# Swaps on a two-helix minibinder for a DUF4183 domain: worked problems

The target is a DUF4183 domain-containing protein from the bacterium *Peribacillus faecalis*; "DUF" marks a domain of unknown function. The chain shown may be one domain of the full protein.

Target sequence: MDENHFFSPKKVEVCEYYTLSDGCRKMYTDEDALKEYSSETIFPPCEVSYYNLFINGVLQPPSAYCVEKGKLILKTADIPIRNAPIILQMIKL

The site combines strand residues (E13 to E16, Y50 to N52, F54, I87, Q89, I91) with loop residues (P9 to V12, S39, N56 to P61, L93). It therefore offers greasy patches, charged side chains and exposed backbone.

The binder is a 70-residue minibinder that meets this site with helix 1 and helix 2.

Starting binder sequence: SKEERAEKIKKLVELQIKILFITMEIAKKIREANKKGDDEKARQNLIILIGYNIILRIILIEIQKLLQQN

The predicted pose of the binder on its target:
Amino acid sequence: MDENHFFSPKKVEVCEYYTLSDGCRKMYTDEDALKEYSSETIFPPCEVSYYNLFINGVLQPPSAYCVEKGKLILKTADIPIRNAPIILQMIKL
Amino acid sequence: SKEERAEKIKKLVELQIKILFITMEIAKKIREANKKGDDEKARQNLIILIGYNIILRIILIEIQKLLQQN
């Protein structure tokens, strides 16, 4: 990722993934995306500088989730209430 | 009290929601700047976004403290 900065400064990108909790699951994939609101698929950690995860408008600490290519995995004991918005922001510096 | 703590948490959550919407607007501005090739505007908006990310982290820490006072 960083090697692209030598000759052409890397563009800043902010990508967003949107879905809704079904009240039952802790794992969400690209197939769960609300396409009208999502700008991209879920990028793995090696392609982003950092994430912000909001569940029902509340920012989650990094220890509360794990991201893999195409997957968002919630690590808390609690499952988000049904229809809670889940918004993953992917910031590429 | 529990009632005072709950009201503080509610206000902090409301503030996080406002900041979330602000960061979403900043993300749109960055994407628009990238489409135009305006790298300076994209980076100026990134600096603003980083500032809001710091505020979000401060709010998260405060909410976590209040939740641990049970």

All structures and binding outcomes here come from computation; nothing has been measured at the bench. Each variant is compared with the reference, the best design so far, which at first is the starting binder.

## L20E/R31K

Q: Both positions are on helix 1. L20E replaces a greasy side chain with an acid, and R31K replaces one basic side chain with another. How does the variant compare with the reference?

A: It is far inferior by the score, so the reference stays. In the reference, L20 packs against target F54 and I87, while R31 forms a salt bridge with E16, hydrogen-bonds to the backbone of V14 and lies against S39. The model finds no reliable placement for the variant. A likely factor is the charge that E20 brings to a greasy patch, though the pair does not show how much R31K matters.

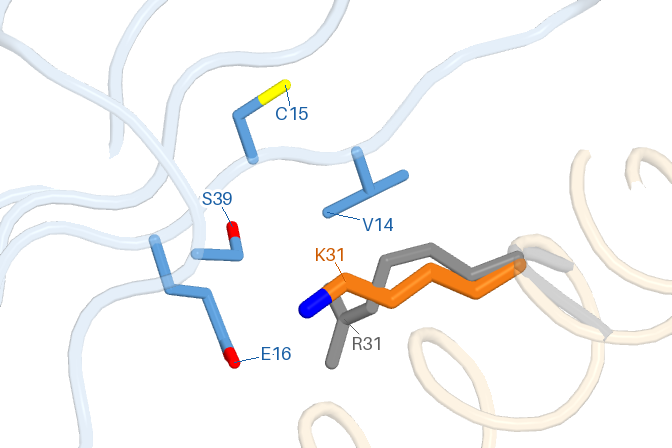
R31K, with the variant laid onto the earlier design's pose: old side chain gray, new one orange, and target residues V14, C15, E16 and S39 blue. These views use one predicted model apiece and draw its polar contacts as dashes; the text counts only contacts that most of the models share.

## L60F

Q: L60, on helix 2, becomes a larger, aromatic phenylalanine. What does the swap do?

A: It is expected to hurt, and the reference is unchanged. L60 packs on target L59 and P61, but the variant has no dependable modelled pose, so there are no new contacts to compare. Perhaps the bulkier ring fits poorly beside these loop residues.

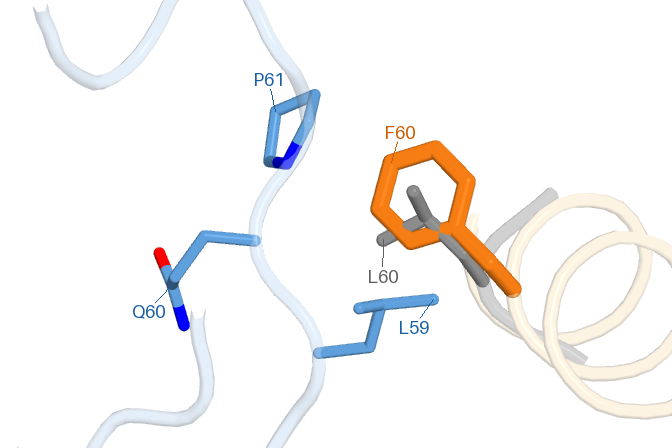
L60F beside target residues L59, Q60 and P61.

## A27M

Q: A27, on helix 1, has one of the smallest side chains. What happens when a long, flexible methionine takes its place?

A: A predicted gain: A27M is carried forward into the reference. A27 touches only V14 of the target, whereas M27 reaches V14, C15, E16 and Q89. The longer side chain probably helps by covering more of this strand surface.

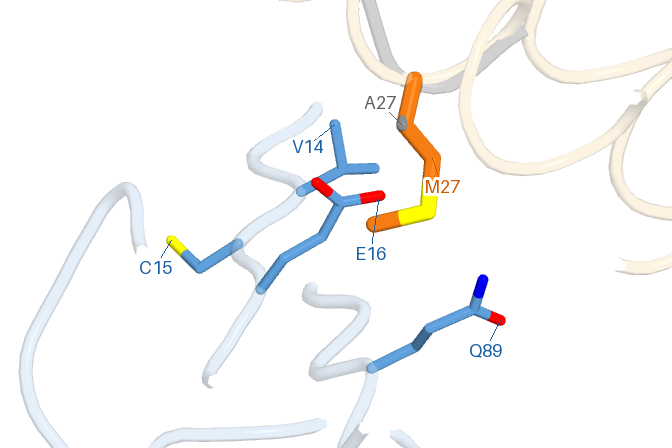
A27M beside target residues V14, C15, E16 and Q89.

## Q16L/R31N

Q: Two helix 1 residues change. Q16L trades a polar side chain for a greasy one, and R31N trades a long basic side chain for a short neutral one. What is the result?

A: This variant is predicted to bind much more weakly, and the reference stays. Q16 hydrogen-bonds to the backbone of target L59, and R31 holds E16 and the backbone of V14. No trustworthy pose emerges for the variant. Neither new side chain can carry a positive charge to E16, a plausible part of the loss, but the two swaps cannot be separated.

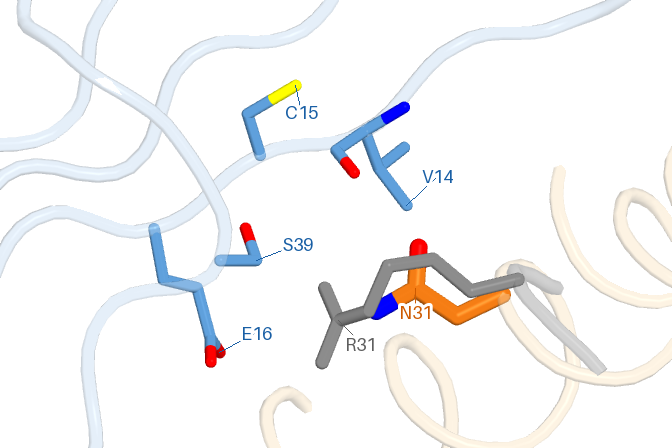
R31N, with the variant laid onto the earlier design's pose, beside target residues V14, C15, E16 and S39.

## V13K

Q: V13, on helix 1, is small and greasy. What does a long, charged lysine do there?

A: The swap is expected to help, and V13K joins A27M in the reference. Both V13 and K13 pack on target V58, so the listed contacts do not explain the gain. One possibility is that lysine's greasy stem covers V58 while its charged end stays in water.

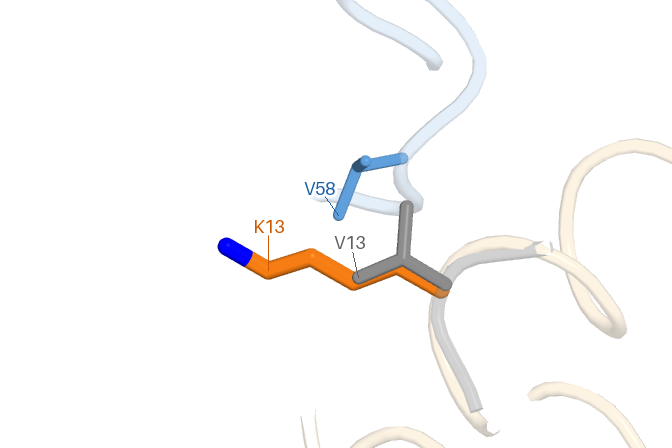
V13K beside target residue V58.

## N53G/L60I

Q: On helix 2, N53G removes a polar side chain and L60I changes the shape of a greasy one. How does the pair fare?

A: It ranks far below the reference, which is kept. N53 hydrogen-bonds to target Y50 and N52 and packs on Y50; G53 makes no lasting contact. I60 still touches L59 but no longer P61, and R31 loses its hydrogen bond to the backbone of V14. Glycine has no side chain to replace the lost polar contacts, which probably contributes, although L60I may also cost something.

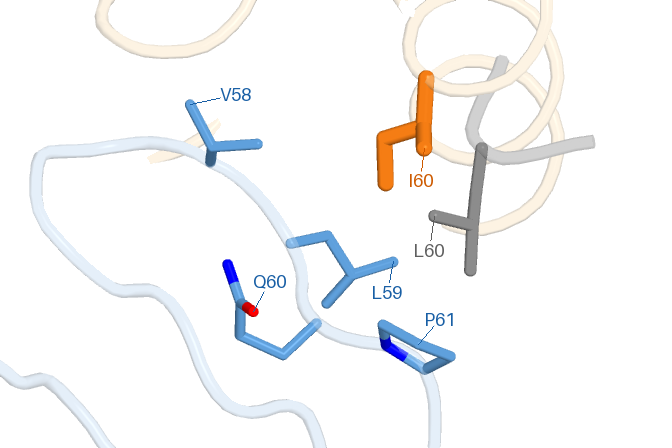
L60I beside target residues V58, L59, Q60 and P61.

## M24Y

Q: M24, on helix 1, is flexible and greasy. Does a rigid aromatic tyrosine suit the position?

A: A large predicted loss; the reference does not change. M24 packs on target Y18, and the model cannot place the tyrosine variant with confidence. The stiffer, bulkier ring may not fit where methionine can bend.

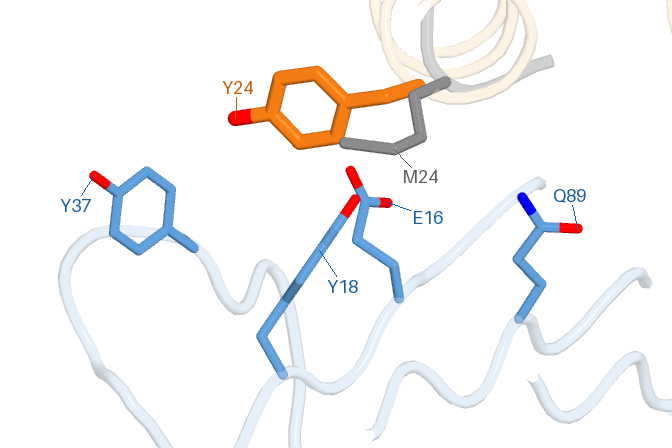
M24Y beside target residues E16, Y18, Y37 and Q89.

## I17P/M24W

Q: Both swaps are on helix 1: I17P brings in proline, and M24W brings in the largest aromatic side chain. What follows?

A: The variant is far inferior by the score, leaving the reference in place. I17 packs on target G57 and M24 on Y18, but the variant yields no convincing pose. Proline tends to disrupt helices, so I17P could well be damaging, yet the contribution of M24W remains unknown.

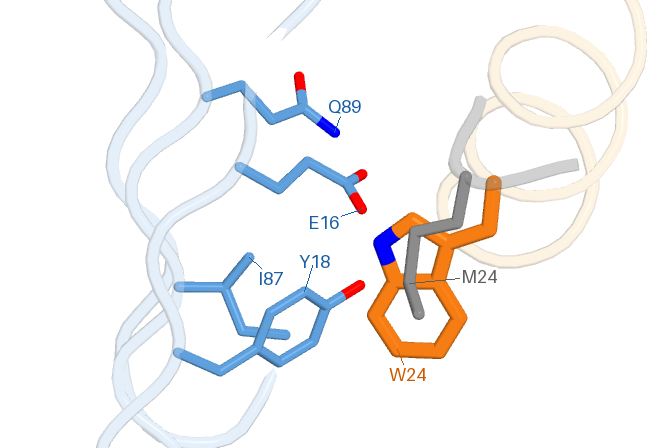
M24W beside target residues E16, Y18, I87 and Q89.

## L20K

Q: Here L20, on helix 1, changes alone, from greasy leucine to charged lysine. What is the effect?

A: It is expected to hurt badly, and the reference stands. L20 packs on target F54 in the reference, while the lysine variant has no pose worth trusting. A charged side chain probably pays a price for sitting against the greasy ring of F54.

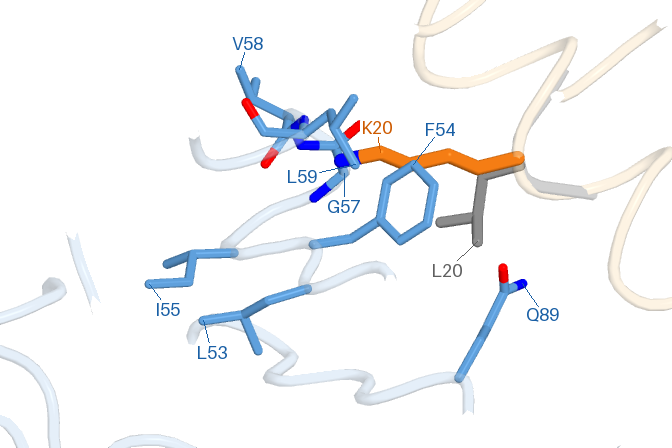
L20K, with the variant laid onto the earlier design's pose, beside target residues L53, F54, I55, G57, V58, L59 and Q89.

## T23Q

Q: T23, on helix 1, becomes glutamine, which is also polar but longer. Does the extra length matter?

A: Yes: the variant is predicted to bind far more weakly, so T23 remains in the reference. T23 hydrogen-bonds to target Q89, but Q23 makes only slight contact with Q89 and F54. Three neighboring contacts also vanish: Q16 with the backbone of L59, M24 with Y18, and R31 with the backbone of V14. The longer side chain probably disturbs how helix 1 sits.

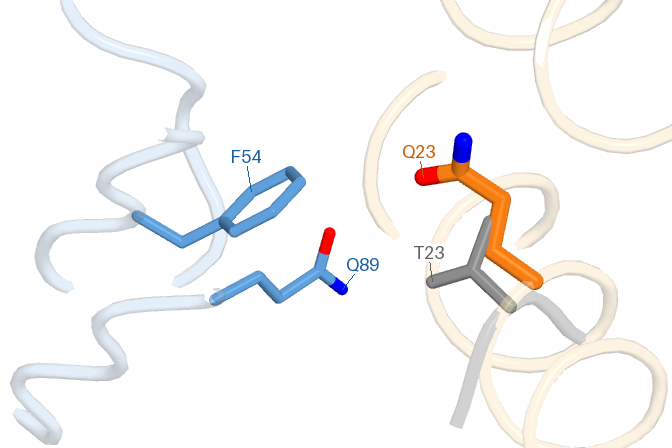
T23Q beside target residues F54 and Q89.

## L46W

Q: L46, on helix 2, is swapped for the much larger tryptophan. What changes?

A: The score falls a long way, and the reference is retained. L46 packs on target V12 and L93. W46 holds no stable contact with the target, and the whole binder is modelled in a different pose. Tryptophan is likely too big for the space that leucine fills.

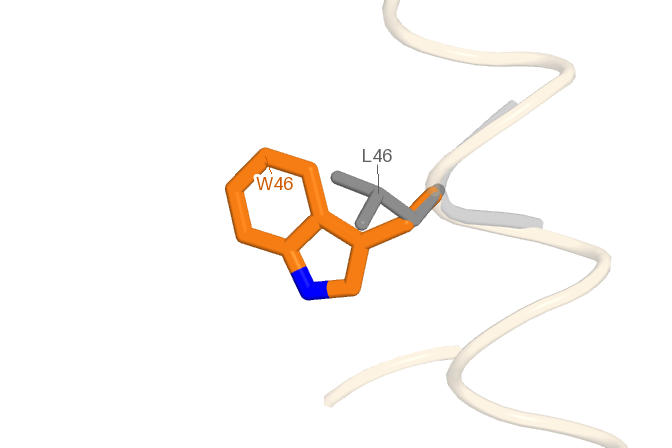
L46W, with the old binder laid onto the new pose; no target residue is close enough to be drawn.

## M27L/N53L

Q: M27L, on helix 1, shortens a greasy side chain, while N53L, on helix 2, makes a polar position greasy. How does the pair compare?

A: It is far inferior by the score, and the reference keeps M27 and N53. M27 packs on target V14, E16 and Q89, and N53 hydrogen-bonds to Y50 and N52. The variant has no reliable pose. Leucine cannot replace those hydrogen bonds, a probable cost, but the share due to M27L is unresolved.

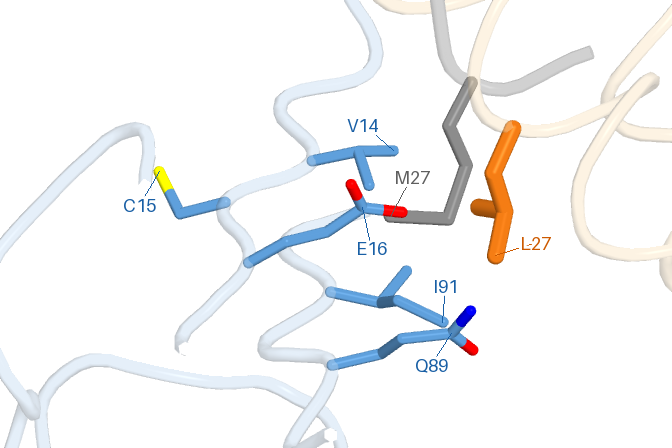
M27L beside target residues V14, C15, E16, Q89 and I91.

## D39Y/N53D

Q: Both swaps are on helix 2. D39Y replaces an acid with a large aromatic side chain, and N53D replaces a neutral amide with an acid. What is the outcome?

A: A large predicted gain: both swaps enter the reference, alongside A27M and V13K. D39 packs on target P9, while Y39 packs on K11 instead. D53 keeps the contacts of N53, with hydrogen bonds to Y50 and N52 and packing on Y50. I30 loses its contact with V12. Tyrosine's broad ring may suit the long side chain of K11, but the contacts do not account for so large a gain, nor do they divide it between the swaps.

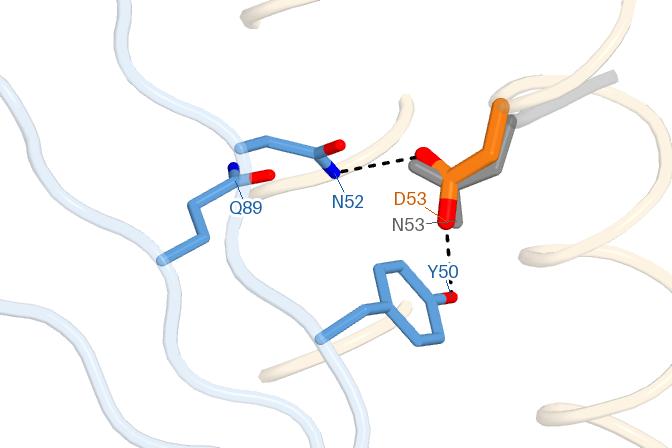
N53D beside target residues Y50, N52 and Q89.

## N34Y/D53W

Q: N34Y, on helix 1, and D53W, on helix 2, each turn a modest polar side chain into a large aromatic one. What happens?

A: The variant is expected to bind far more weakly, and the reference is unchanged. N34 packs on target K11 and hydrogen-bonds to the backbone of V12; D53 hydrogen-bonds to Y50 and N52. Neither Y34 nor W53 keeps a lasting contact, and the binder shifts to another pose. Two bulky rings probably crowd the interface, though either might be enough.

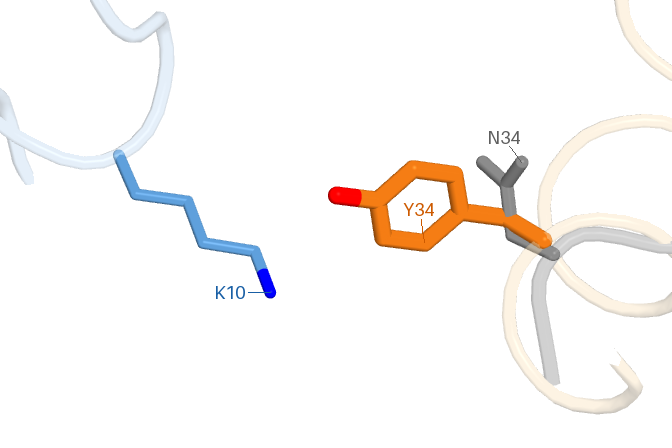
N34Y, with the old binder laid onto the new pose, beside target residue K10.

## D53T

Q: D53, on helix 2, now changes alone, to a smaller, uncharged threonine. Can threonine stand in?

A: Not by this prediction: the loss is large, and D53 stays in the reference. D53 hydrogen-bonds to target Y50 and N52 and packs on Y50, whereas T53 only grazes the two. Threonine can form hydrogen bonds, but its shorter polar reach is probably insufficient here.

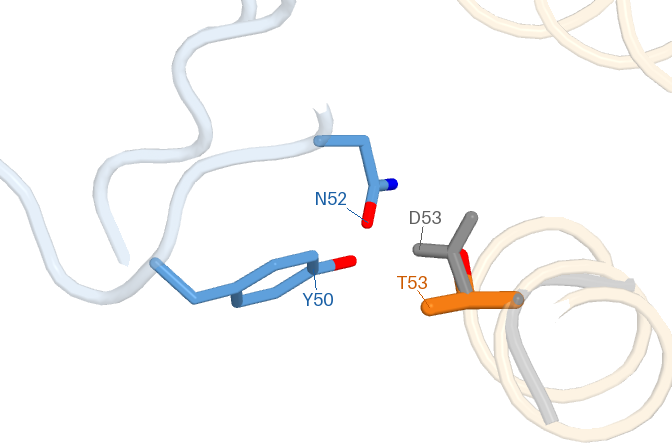
D53T beside target residues Y50 and N52.

## R43Y/D53L

Q: Both positions are on helix 2. R43Y exchanges a basic side chain for an aromatic one, and D53L exchanges an acid for a greasy leucine. How does the variant rank?

A: Far below the reference, which holds. R43 has only fleeting contact with target P9, K10 and V12, and Y43 gains packing on P9. L53 still packs on Y50 but loses the hydrogen bonds to Y50 and N52. That polar loss is the likelier problem, although R43Y is not tested by itself.

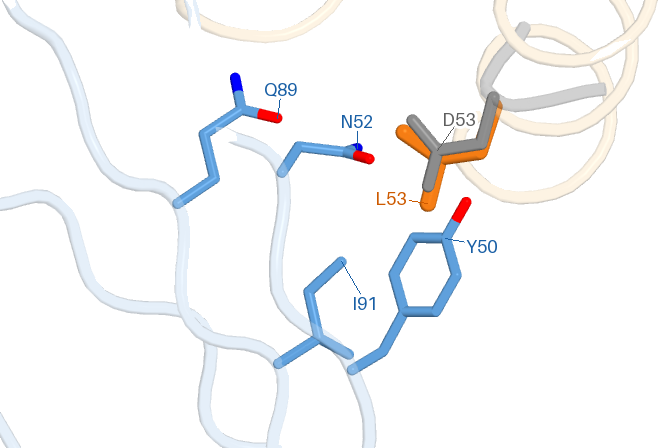
D53L beside target residues Y50, N52, Q89 and I91.

## Y39F

Q: Y39, on helix 2, becomes phenylalanine, which keeps the ring but drops the hydroxyl. Does the hydroxyl count?

A: Hardly, by the score: the variant comes out level with the reference, which keeps Y39. Both side chains pack on target K11. The ring, rather than the hydroxyl, probably makes the useful contact.

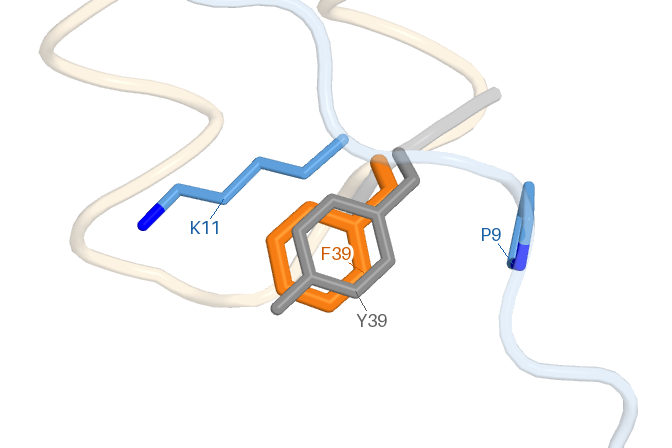
Y39F beside target residues P9 and K11.

## L49T

Q: L49, on helix 2, is swapped for the smaller, more polar threonine. What is the effect?

A: Essentially none is predicted, and the reference retains L49. L49 makes only marginal contact with target V14 and I91, and T49 makes no lasting one. M27 and L46 both gain packing on I91, while M27 loses C15. These small shifts may offset one another.

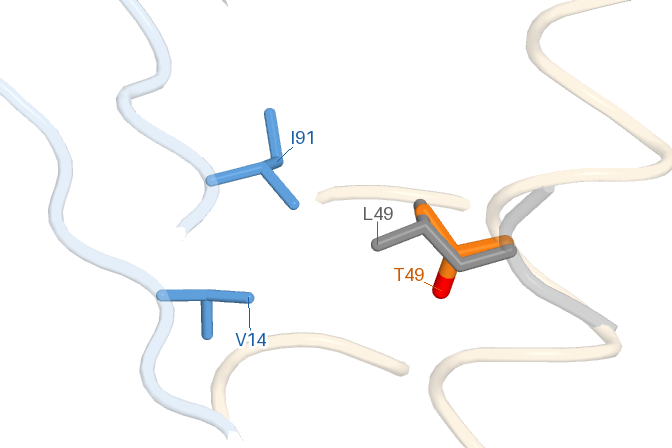
L49T beside target residues V14 and I91.

## L56Y

Q: L56, on helix 2, becomes tyrosine, which is larger and can hydrogen-bond. How does the variant compare?

A: It is far inferior by the score, and the reference stays. L56 packs on target F54. Y56 keeps that contact, adds L59, and hydrogen-bonds to the backbone of G57 and L59. Meanwhile, K13 loses V58 and Q16 loses its hydrogen bond to the backbone of L59. The larger side chain probably displaces helix 1 residues, so its own new contacts do not bring a net gain.

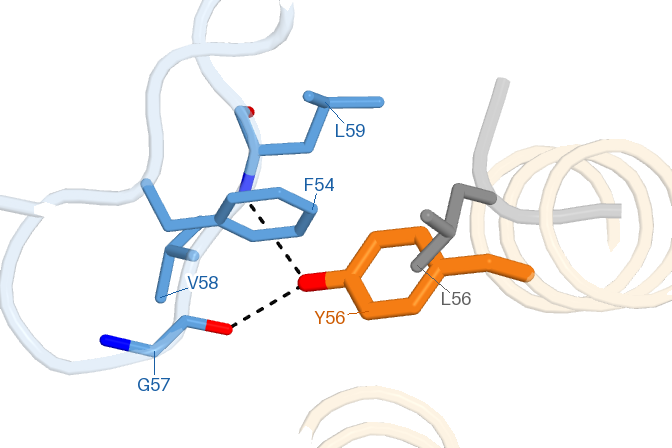
L56Y beside target residues F54, G57, V58 and L59.

## The best design

The best design carries V13K, A27M, D39Y and N53D. It is far superior to the starting binder by the score, and its interface is modelled with confidence.

Final binder sequence: SKEERAEKIKKLKELQIKILFITMEIMKKIREANKKGDYEKARQNLIILIGYDIILRIILIEIQKLLQQN

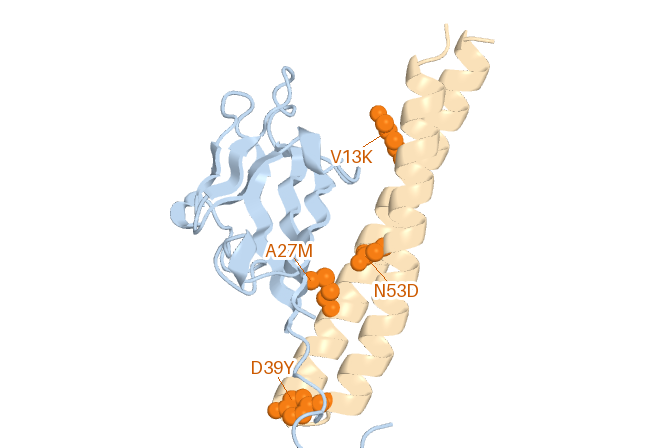
The whole final complex, with the target pale blue, the binder pale orange, and the side chains that differ from the start shown as orange spheres.

## What this target wants from a binder

The predictions favor a greasy core flanked by precise polar contacts. On the binder, leucine suits position 20 against target F54, and lysine fails there when tested alone. Leucine also suits position 46 against V12 and L93, and position 56 against F54; larger aromatic side chains at these two positions are predicted to hurt. At position 60, leucine beats phenylalanine, while isoleucine is tested only alongside N53G.

Methionine at position 27 is favored over alanine for its reach across V14, C15, E16 and Q89. At position 24, methionine is favored over tyrosine; tryptophan is tested only together with a proline at position 17.

Polar positions call for side chains of the right length. Threonine at 23 pairs with Q89, and longer glutamine does not replace it well. Aspartate at 53 serves Y50 and N52; threonine loses clearly, and the glycine, leucine and tryptophan variants also fall short, though always with a second swap. Q16, R31 and N34 contact the backbone of L59, V14 and V12 respectively, and R31 also pairs with E16. Keeping them is sensible, but their replacements are never tested alone.

At the edges, lysine is favored over valine at 13, beside V58. An aromatic ring at 39 works against K11 with or without a hydroxyl, although its advantage over aspartate is not separated from N53D. Position 49 tolerates threonine.

The main things to avoid are a charge against F54, oversized rings in the leucine positions, and any swap judged only by the contacts it adds: L56Y shows that a side chain can gain contacts while its neighbors lose theirs.